Designing a minibinder against a DUF493 protein

Our target is a DUF493 domain-containing protein from Cytophagales, with this sequence: MDNSAQSFKEKLESVHTFPTLYMFKFIVPEAQIDEVKALFPKHEVVLKPSKNGKYASATINVMVGSSDQVIEIYEKAKRIEGIMSL

Our starting binder is: MTIRELWELYKELKDPEETPKEAIMRLYTAITFNPEFQKKHDKNIEELKEIAKENGVPELDPFLN

Predicted complex (target, then binder):
């Protein structure tokens, strides 16, 4: 875990008590929507398309047991081409 | 893409009920985990602090450091 992710983890722990319901958000190209769904196979992925249809926001609420789980999910999401984690 | 451009896009896509504080923290996540923003991390953090001030949440400055 690099220094930026460690600082983010510490900030998460300062404002959350785990376990907690954490809202993941991404902006993805339309072509990668199925990869986002595959990252969250047992959760509802709520999609909002951009006006031109080239992108969508994806929102997923996940019950997470630790700040490490949050970081792990963001790190896994980086594998999706064109993703913007928010 | 700049952080300001991301802010304008996110305002289009976000839930209207999301508070400015919550929305600005999404940009902090973006700076942390997306390589294009990581390259200019400190500059992007300073710009995010300006966005926070403009949106009535200057108290985020210490949290964003």
């Amino acid at each position: 875990m690099d220094n930026s992710a460690q600082s983010f983890k510490e900030k998460l722990e300062s404002v959350h008590t785990f376990p907690t319901l954490y809202m993941f958000k991404f902006i993805v190209p339309e072509a990668q929507i199925d990869e986002v769904k595959a990252l969250f196979p047992k959760h509802e992925v709520v999609l909002k398309p951009s006006k031109n249809g080239k992108y969508a926001s994806a929102t997923i609420n996940v019950m997470v047991g630790s700040s490490d789980q949050v970081i792990e999910i963001y790190e896994k999401a980086k594998r999706i081409e064109g993703i913007m984690s928010l | 893409m700049t952080i300001r451009e991301l802010w304008e896009l996110y305002k289009e896509l976000k839930d209207p009920e999301e508070t400015p504080k919550e929305a600005i923290m999404r940009l902090y996540t973006a700076i942390t985990f997306n390589p294009e923003f990581q390259k200019k991390h400190d500059k992007n953090i300073e710009e995010l602090k300006e966005i926070a001030k403009e949106n009535g949440v200057p108290e985020l400055d210490p949290f964003l450091n």

Every structure and binding effect that follows comes from computation rather than measurement.

We begin with two binder replacements, L13D and R26M. L13 rests against target I27, S50 and S57, while R26 lies along target K25 and hydrogen-bonds to the target backbone at M23 and L86. The pair is likely a major setback. No reliable bound arrangement emerges, so we keep the starting design as our incumbent, the best so far. Putting a charge beside a greasy isoleucine and removing arginine's hydrogen-bond donors could each be responsible.

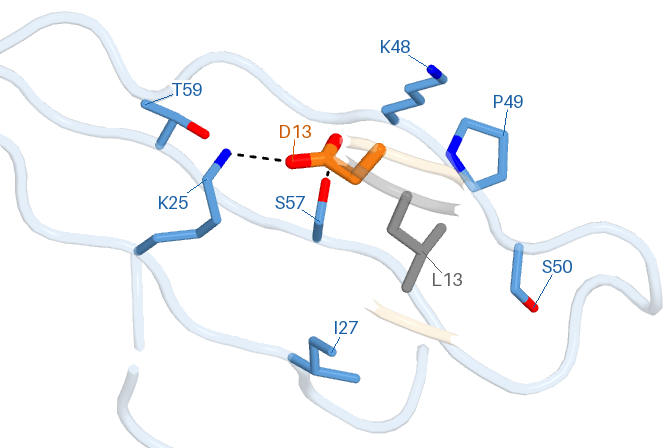
L13D near target I27, K48, S50 and S57, with the old side chain gray, the new one orange and target residues blue. The close-ups each come from a single predicted structure, whose polar contacts are dashed; a bond that most other predictions lack is treated as absent in the text.

The second trial combines E18A and N34S, both in binder loops. E18 only grazes target K25; N34 touches target M84 and bonds to the backbone of S85. This variant is predicted to bind more strongly than the incumbent, and takes its place. A18 makes no lasting contact, and S34 keeps the bond but leaves M84. Elsewhere, binder M1 and L9 reach target Y55. Better seating may explain the gain, though we can't credit either replacement alone.

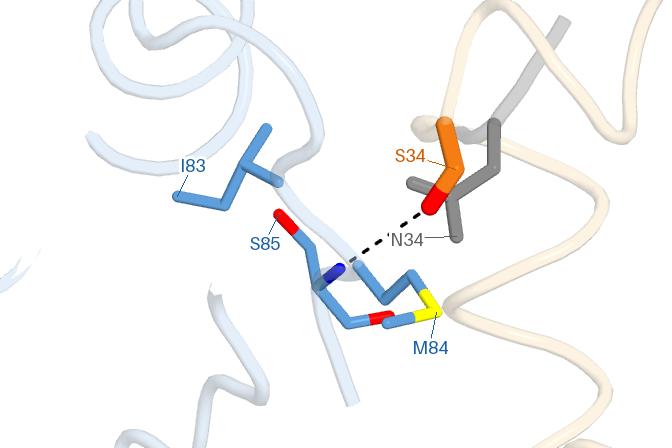
N34S beside target I83, M84 and S85.

Next comes R26K, by itself, at the second-helix arginine that bonds to the target backbone. It leaves the predicted hold looser, so arginine stays. Lysine still bonds to target M23 and L86, but no longer lies against target K25. Positive charge is apparently not enough; arginine's broad, flat end probably fits this site better.

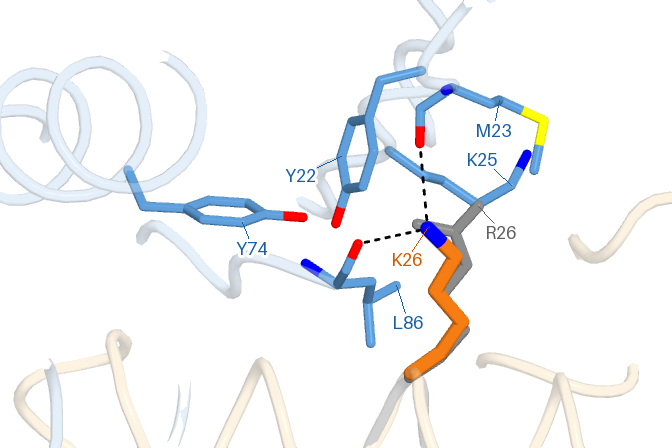
R26K among target M23, K25 and L86.

Now take M1I with F33V. The binder's M1 touches target Y55 and M84, and F33, on the second helix, nestles among target F8, I71, Y74, E75 and K78. Together these are likely a large step backward. I1 retains only M84, and V33 only F8 and Y74. Both side chains branch close to the backbone and seem to lack the reach of the originals.

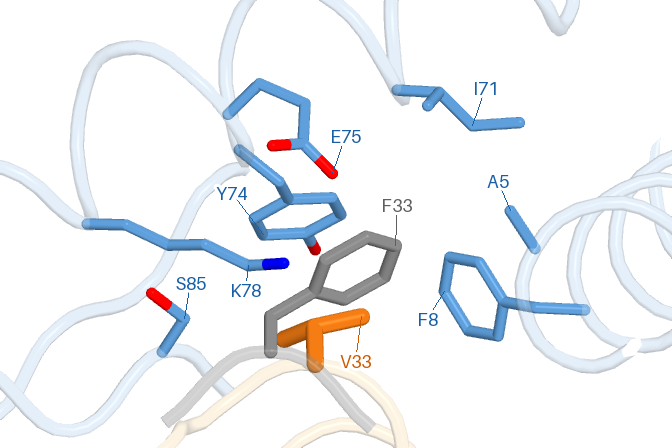
F33V with target F8, I71, Y74, E75 and K78.

Trial five pairs M25K with F63W. Binder M25, on the second helix, has no stable partner, while F63, in the tail, leans on target K11 and bonds to it through its backbone. The variant is a stronger binder in the prediction and becomes the incumbent. Binder K25 hydrogen-bonds to target Y22, W63 spreads across target F8, K11 and L12, and the backbone of binder P62 picks up K11. The larger ring plausibly covers more nonpolar surface, although the two replacements share the result.

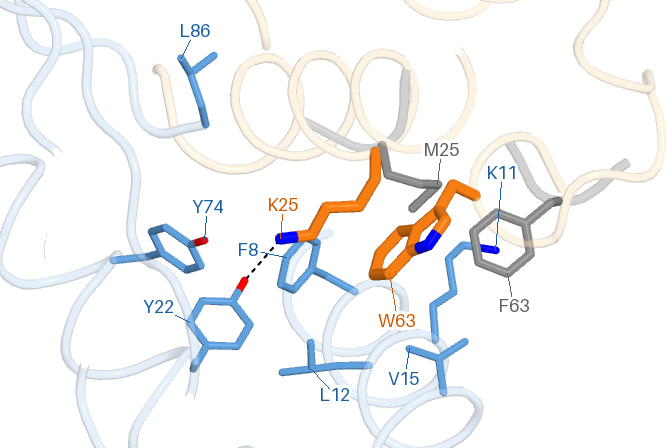
F63W and M25K near target F8, K11, L12 and Y22, with the old binder laid onto the new pose.

What about W63Q, at the tryptophan lying across target F8, K11 and L12? The modelled grip loosens, and we keep tryptophan. Glutamine touches only K11, and the bond from binder K25 to target Y22 goes too. A flexible, polar amide is probably a poor cover for phenylalanine and leucine.

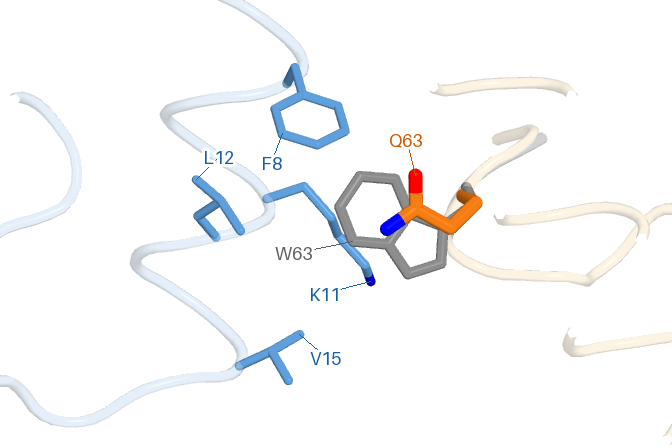
W63Q beside target F8, K11, L12 and V15.

The seventh trial makes Y28M and F33E on the second helix. Y28 lies against target F8 and K11, and F33 fills the pocket around target I71 and Y74. This is likely a severe setback. We get no dependable complex to inspect, but burying a carboxylate in that largely nonpolar pocket is a reasonable suspect, and losing the tyrosine ring may add to the cost.

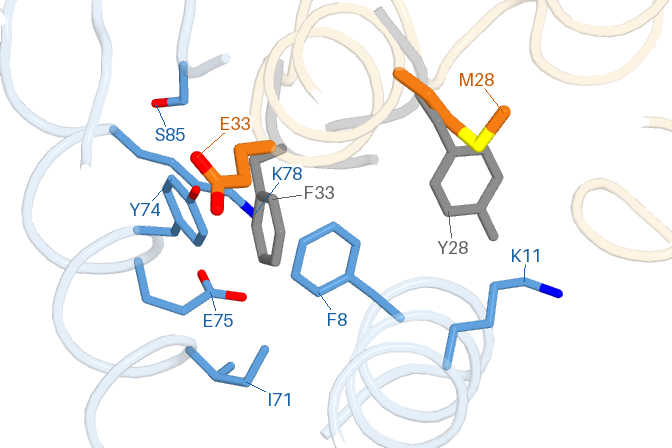
F33E and Y28M near target F8, K11, I71 and Y74, with the variant laid onto the earlier design's pose.

We turn to Q38N with W63L. Q38, on the third helix, brushes target D2 and S4, while W63 covers its patch around target L12. The computed result is a weaker binder than the incumbent. N38 gains a hydrogen bond to target S4, but L63 finds no settled contact, and binder P62 lets go of target K11. That suggests greasiness alone is insufficient at position 63.

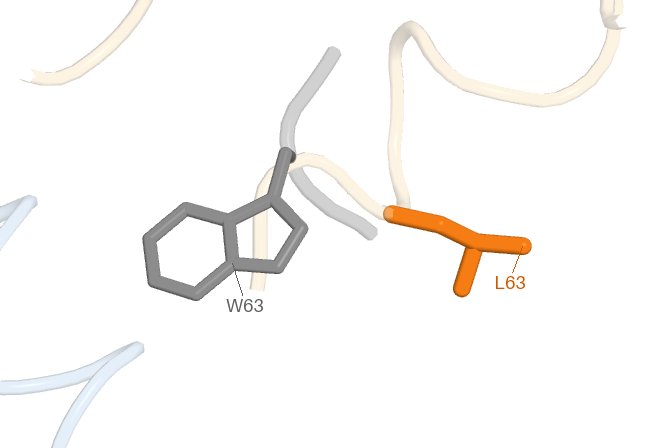
W63L, with the old binder laid onto the new pose and no target residue close enough to draw.

Trial nine restores two starting residues through S34N and W63F. In the current incumbent, S34 has no persistent contact, and W63 touches target F8, K11 and L12. The predicted hold is much looser. N34 regains target M84 and the S85 backbone, whereas F63 reaches only K11, and binder K25, T29 and F33 each give up some contact. The smaller ring and a shifted second helix may both contribute.

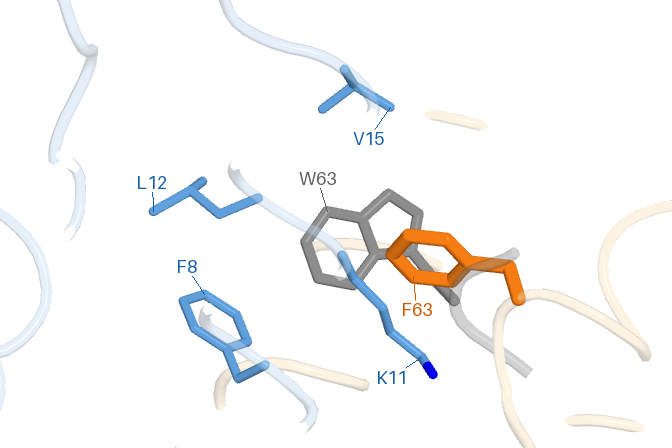
W63F with target F8, K11, L12 and V15.

Staying in the tail, we try P62K with W63Y. The backbone of P62 bonds to target K11, next to the tryptophan's patch. This pair is likely a wash, so the incumbent stands. K62 makes no lasting contact, while Y63 rests on K11 and takes over the backbone bond. Position 63 loses target F8 and L12, and binder K25 loses target Y22, so those contacts appear dispensable in this combination. What makes up for them is unclear.

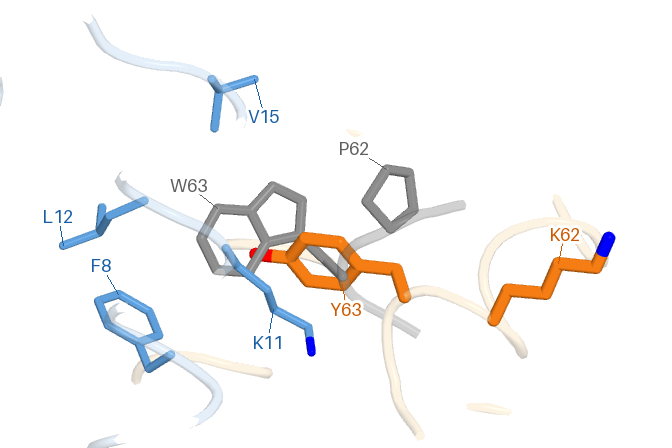
W63Y and P62K near target F8, K11, L12 and V15.

Next are M1V and T29N. M1 spans target Y55 and M84; T29, midway along the second helix, sits against target F8, Y74, S85 and L86. We get a far weaker predicted binder. V1 loses Y55. N29 adds a bond to the L86 backbone but leaves Y74 and S85, and neighboring binder Y28 comes off target F8 and K11. The new hydrogen bond probably cannot repay the lost packing.

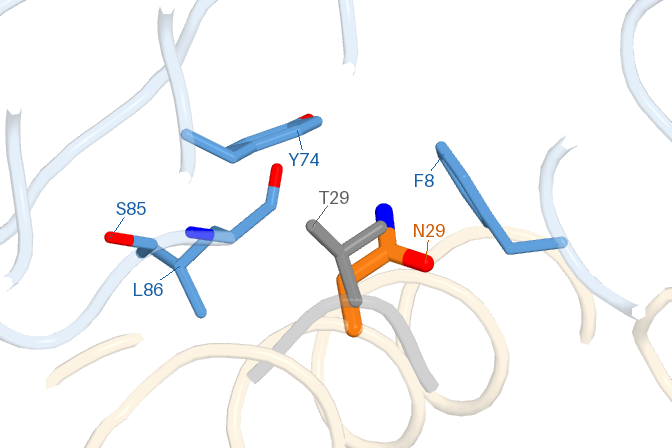
T29N among target F8, Y74, S85 and L86.

Trial twelve brings K25W and F33L. Binder K25 bonds to target Y22, and F33 reaches from target F8 across to K78. These leave the modelled hold considerably looser. W25 settles onto target F8, K11 and L12, but binder W63 loses F8 and L12, as though the tryptophans compete for one patch. Meanwhile L33, like valine earlier, touches only target F8 and Y74.

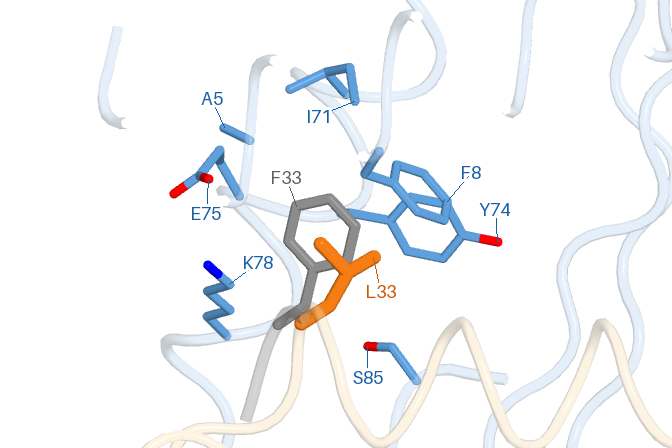
F33L with target F8, I71, Y74, E75 and K78.

Now consider K25L with W63Y, changing the binder's partner for target Y22 and its ring over target F8 and L12. The combination is likely a setback. L25 has no stable contact, and Y63 holds only target K11. Since tyrosine was tolerated alongside P62K, the difference may lie in losing lysine at 25 or lacking it at 62.

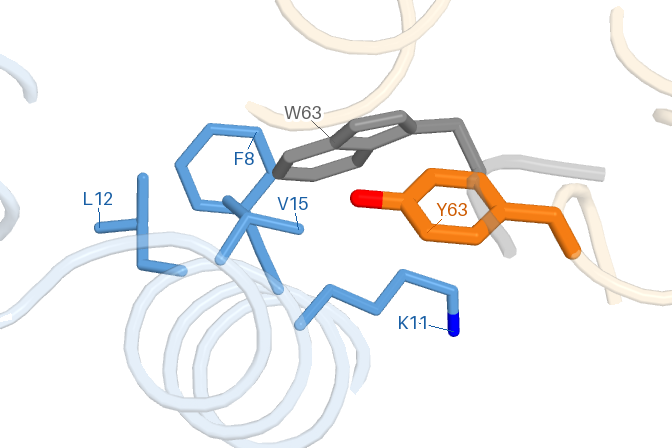
W63Y beside target F8, K11, L12 and V15.

In trial fourteen we have A30N and L60F. A30, on the second helix, shares a backbone-to-backbone hydrogen bond with target S85; L60, in the tail, has no regular target partner. The variant is expected to bind much more weakly. N30 keeps that bond, bonds further to S85 and touches target M84, while F60 stays unengaged. However, binder K25, Y28 and T29 all lose contacts. Perhaps asparagine crowds a close approach, or phenylalanine disturbs the binder's own fold.

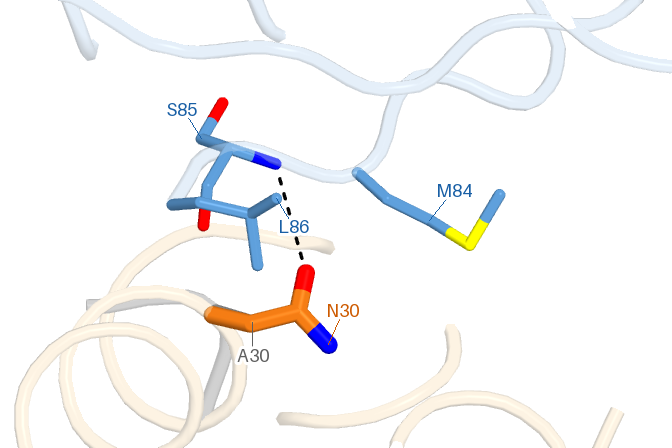
A30N beside target M84, S85 and L86.

Then come the neighbors T32H and F33L. T32 rests on target S4 and F8, beside the pocket that F33 occupies. The computed grip is far looser. H32 merely skims S4, and L33 touches target F8, Y74 and S85 but misses I71, E75 and K78. Farther away, binder D15 loses its salt bridge to target K25. An underfilled pocket is again plausible, though histidine may share the blame.

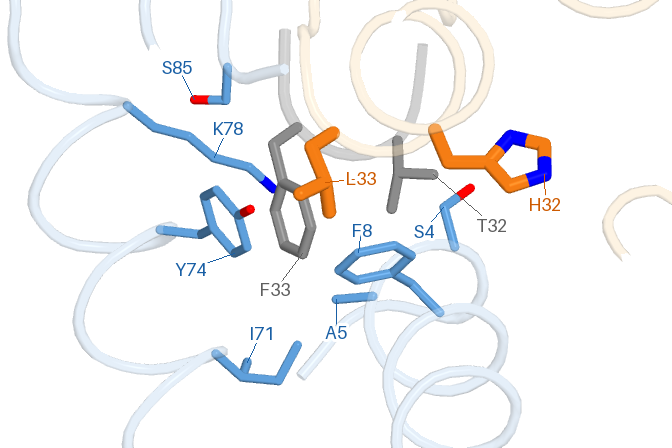
F33L and T32H near target S4, F8, Y74 and S85.

Trial sixteen is N55Q alone, on the fourth helix, where asparagine has no sustained contact with the target. It is likely an improvement, and we carry it forward. Glutamine has no such contact either, so the interface doesn't explain the gain. It does generally suit helices better than asparagine, and might steady the binder.

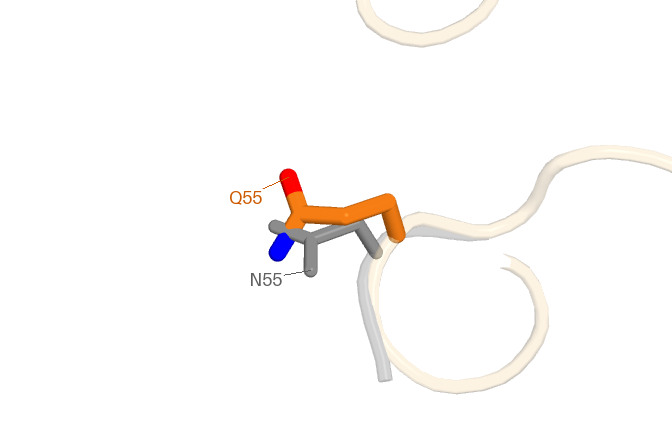
N55Q, with no target residue close enough to draw.

Now we pair L13E with N65Q. L13, on the first helix, lies against target I27, K48, S50 and S57, and the backbone of N65 bonds to target K11. This variant is predicted to bind more weakly, and the incumbent remains. E13 forms a salt bridge with target K25 but abandons leucine's packing, while Q65 only grazes target S7 and K11. The new charge pair probably gives back less than the two positions surrender.

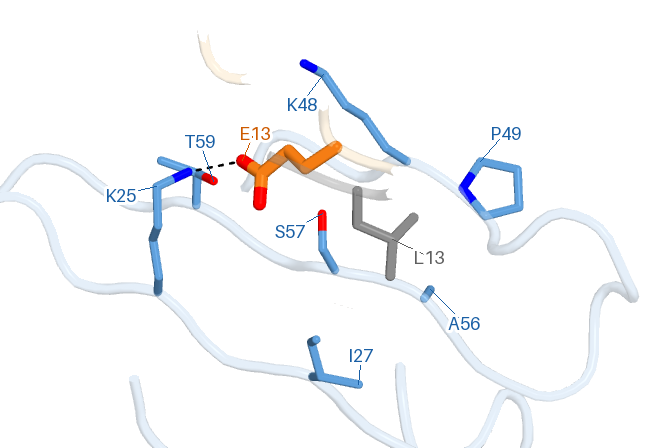
L13E among target K25, I27, K48 and S57.

Our best design therefore carries E18A, M25K, N34S, N55Q and F63W. It is predicted to bind far better than the start, with a confidently modelled interface. Its sequence is: MTIRELWELYKELKDPEATPKEAIKRLYTAITFSPEFQKKHDKNIEELKEIAKEQGVPELDPWLN

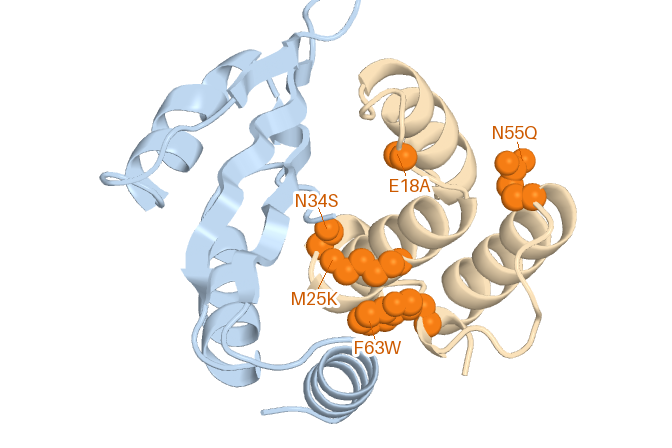
The whole final complex, with the target pale blue, the binder pale orange and side chains that differ from the start as orange spheres.

So what does this target want? The predictions favor an interface centered on the binder's second helix. That means a large nonpolar ring at 33 among target F8, I71 and Y74, tyrosine at 28 and compact threonines at 29 and 32 around target F8, and a small alanine at 30 against the target backbone at S85. Arginine at 26 bonds to the target backbone and outperforms lysine in a direct comparison.

On one flank, they favor nonpolar side chains with enough reach, with binder M1, L6, L9, L13 and F37 covering target I27, Y55 and M84. On the other, they favor tryptophan at 63 over target F8, K11 and L12, accompanied by lysine at binder position 25, although tyrosine at 63 with lysine at 62 does about as well. Alanine at 18 and serine at 34 are favored as a pair, and glutamine at 55 helps without a steady target contact.

The predictions discourage acidic residues at 13 and 33, smaller side chains at 33, glutamine at 63, a second tryptophan competing for the same patch, and trading nonpolar packing for an isolated polar bond. Since most replacements came in pairs, the clearest single-position lessons are those at 26, 55 and 63.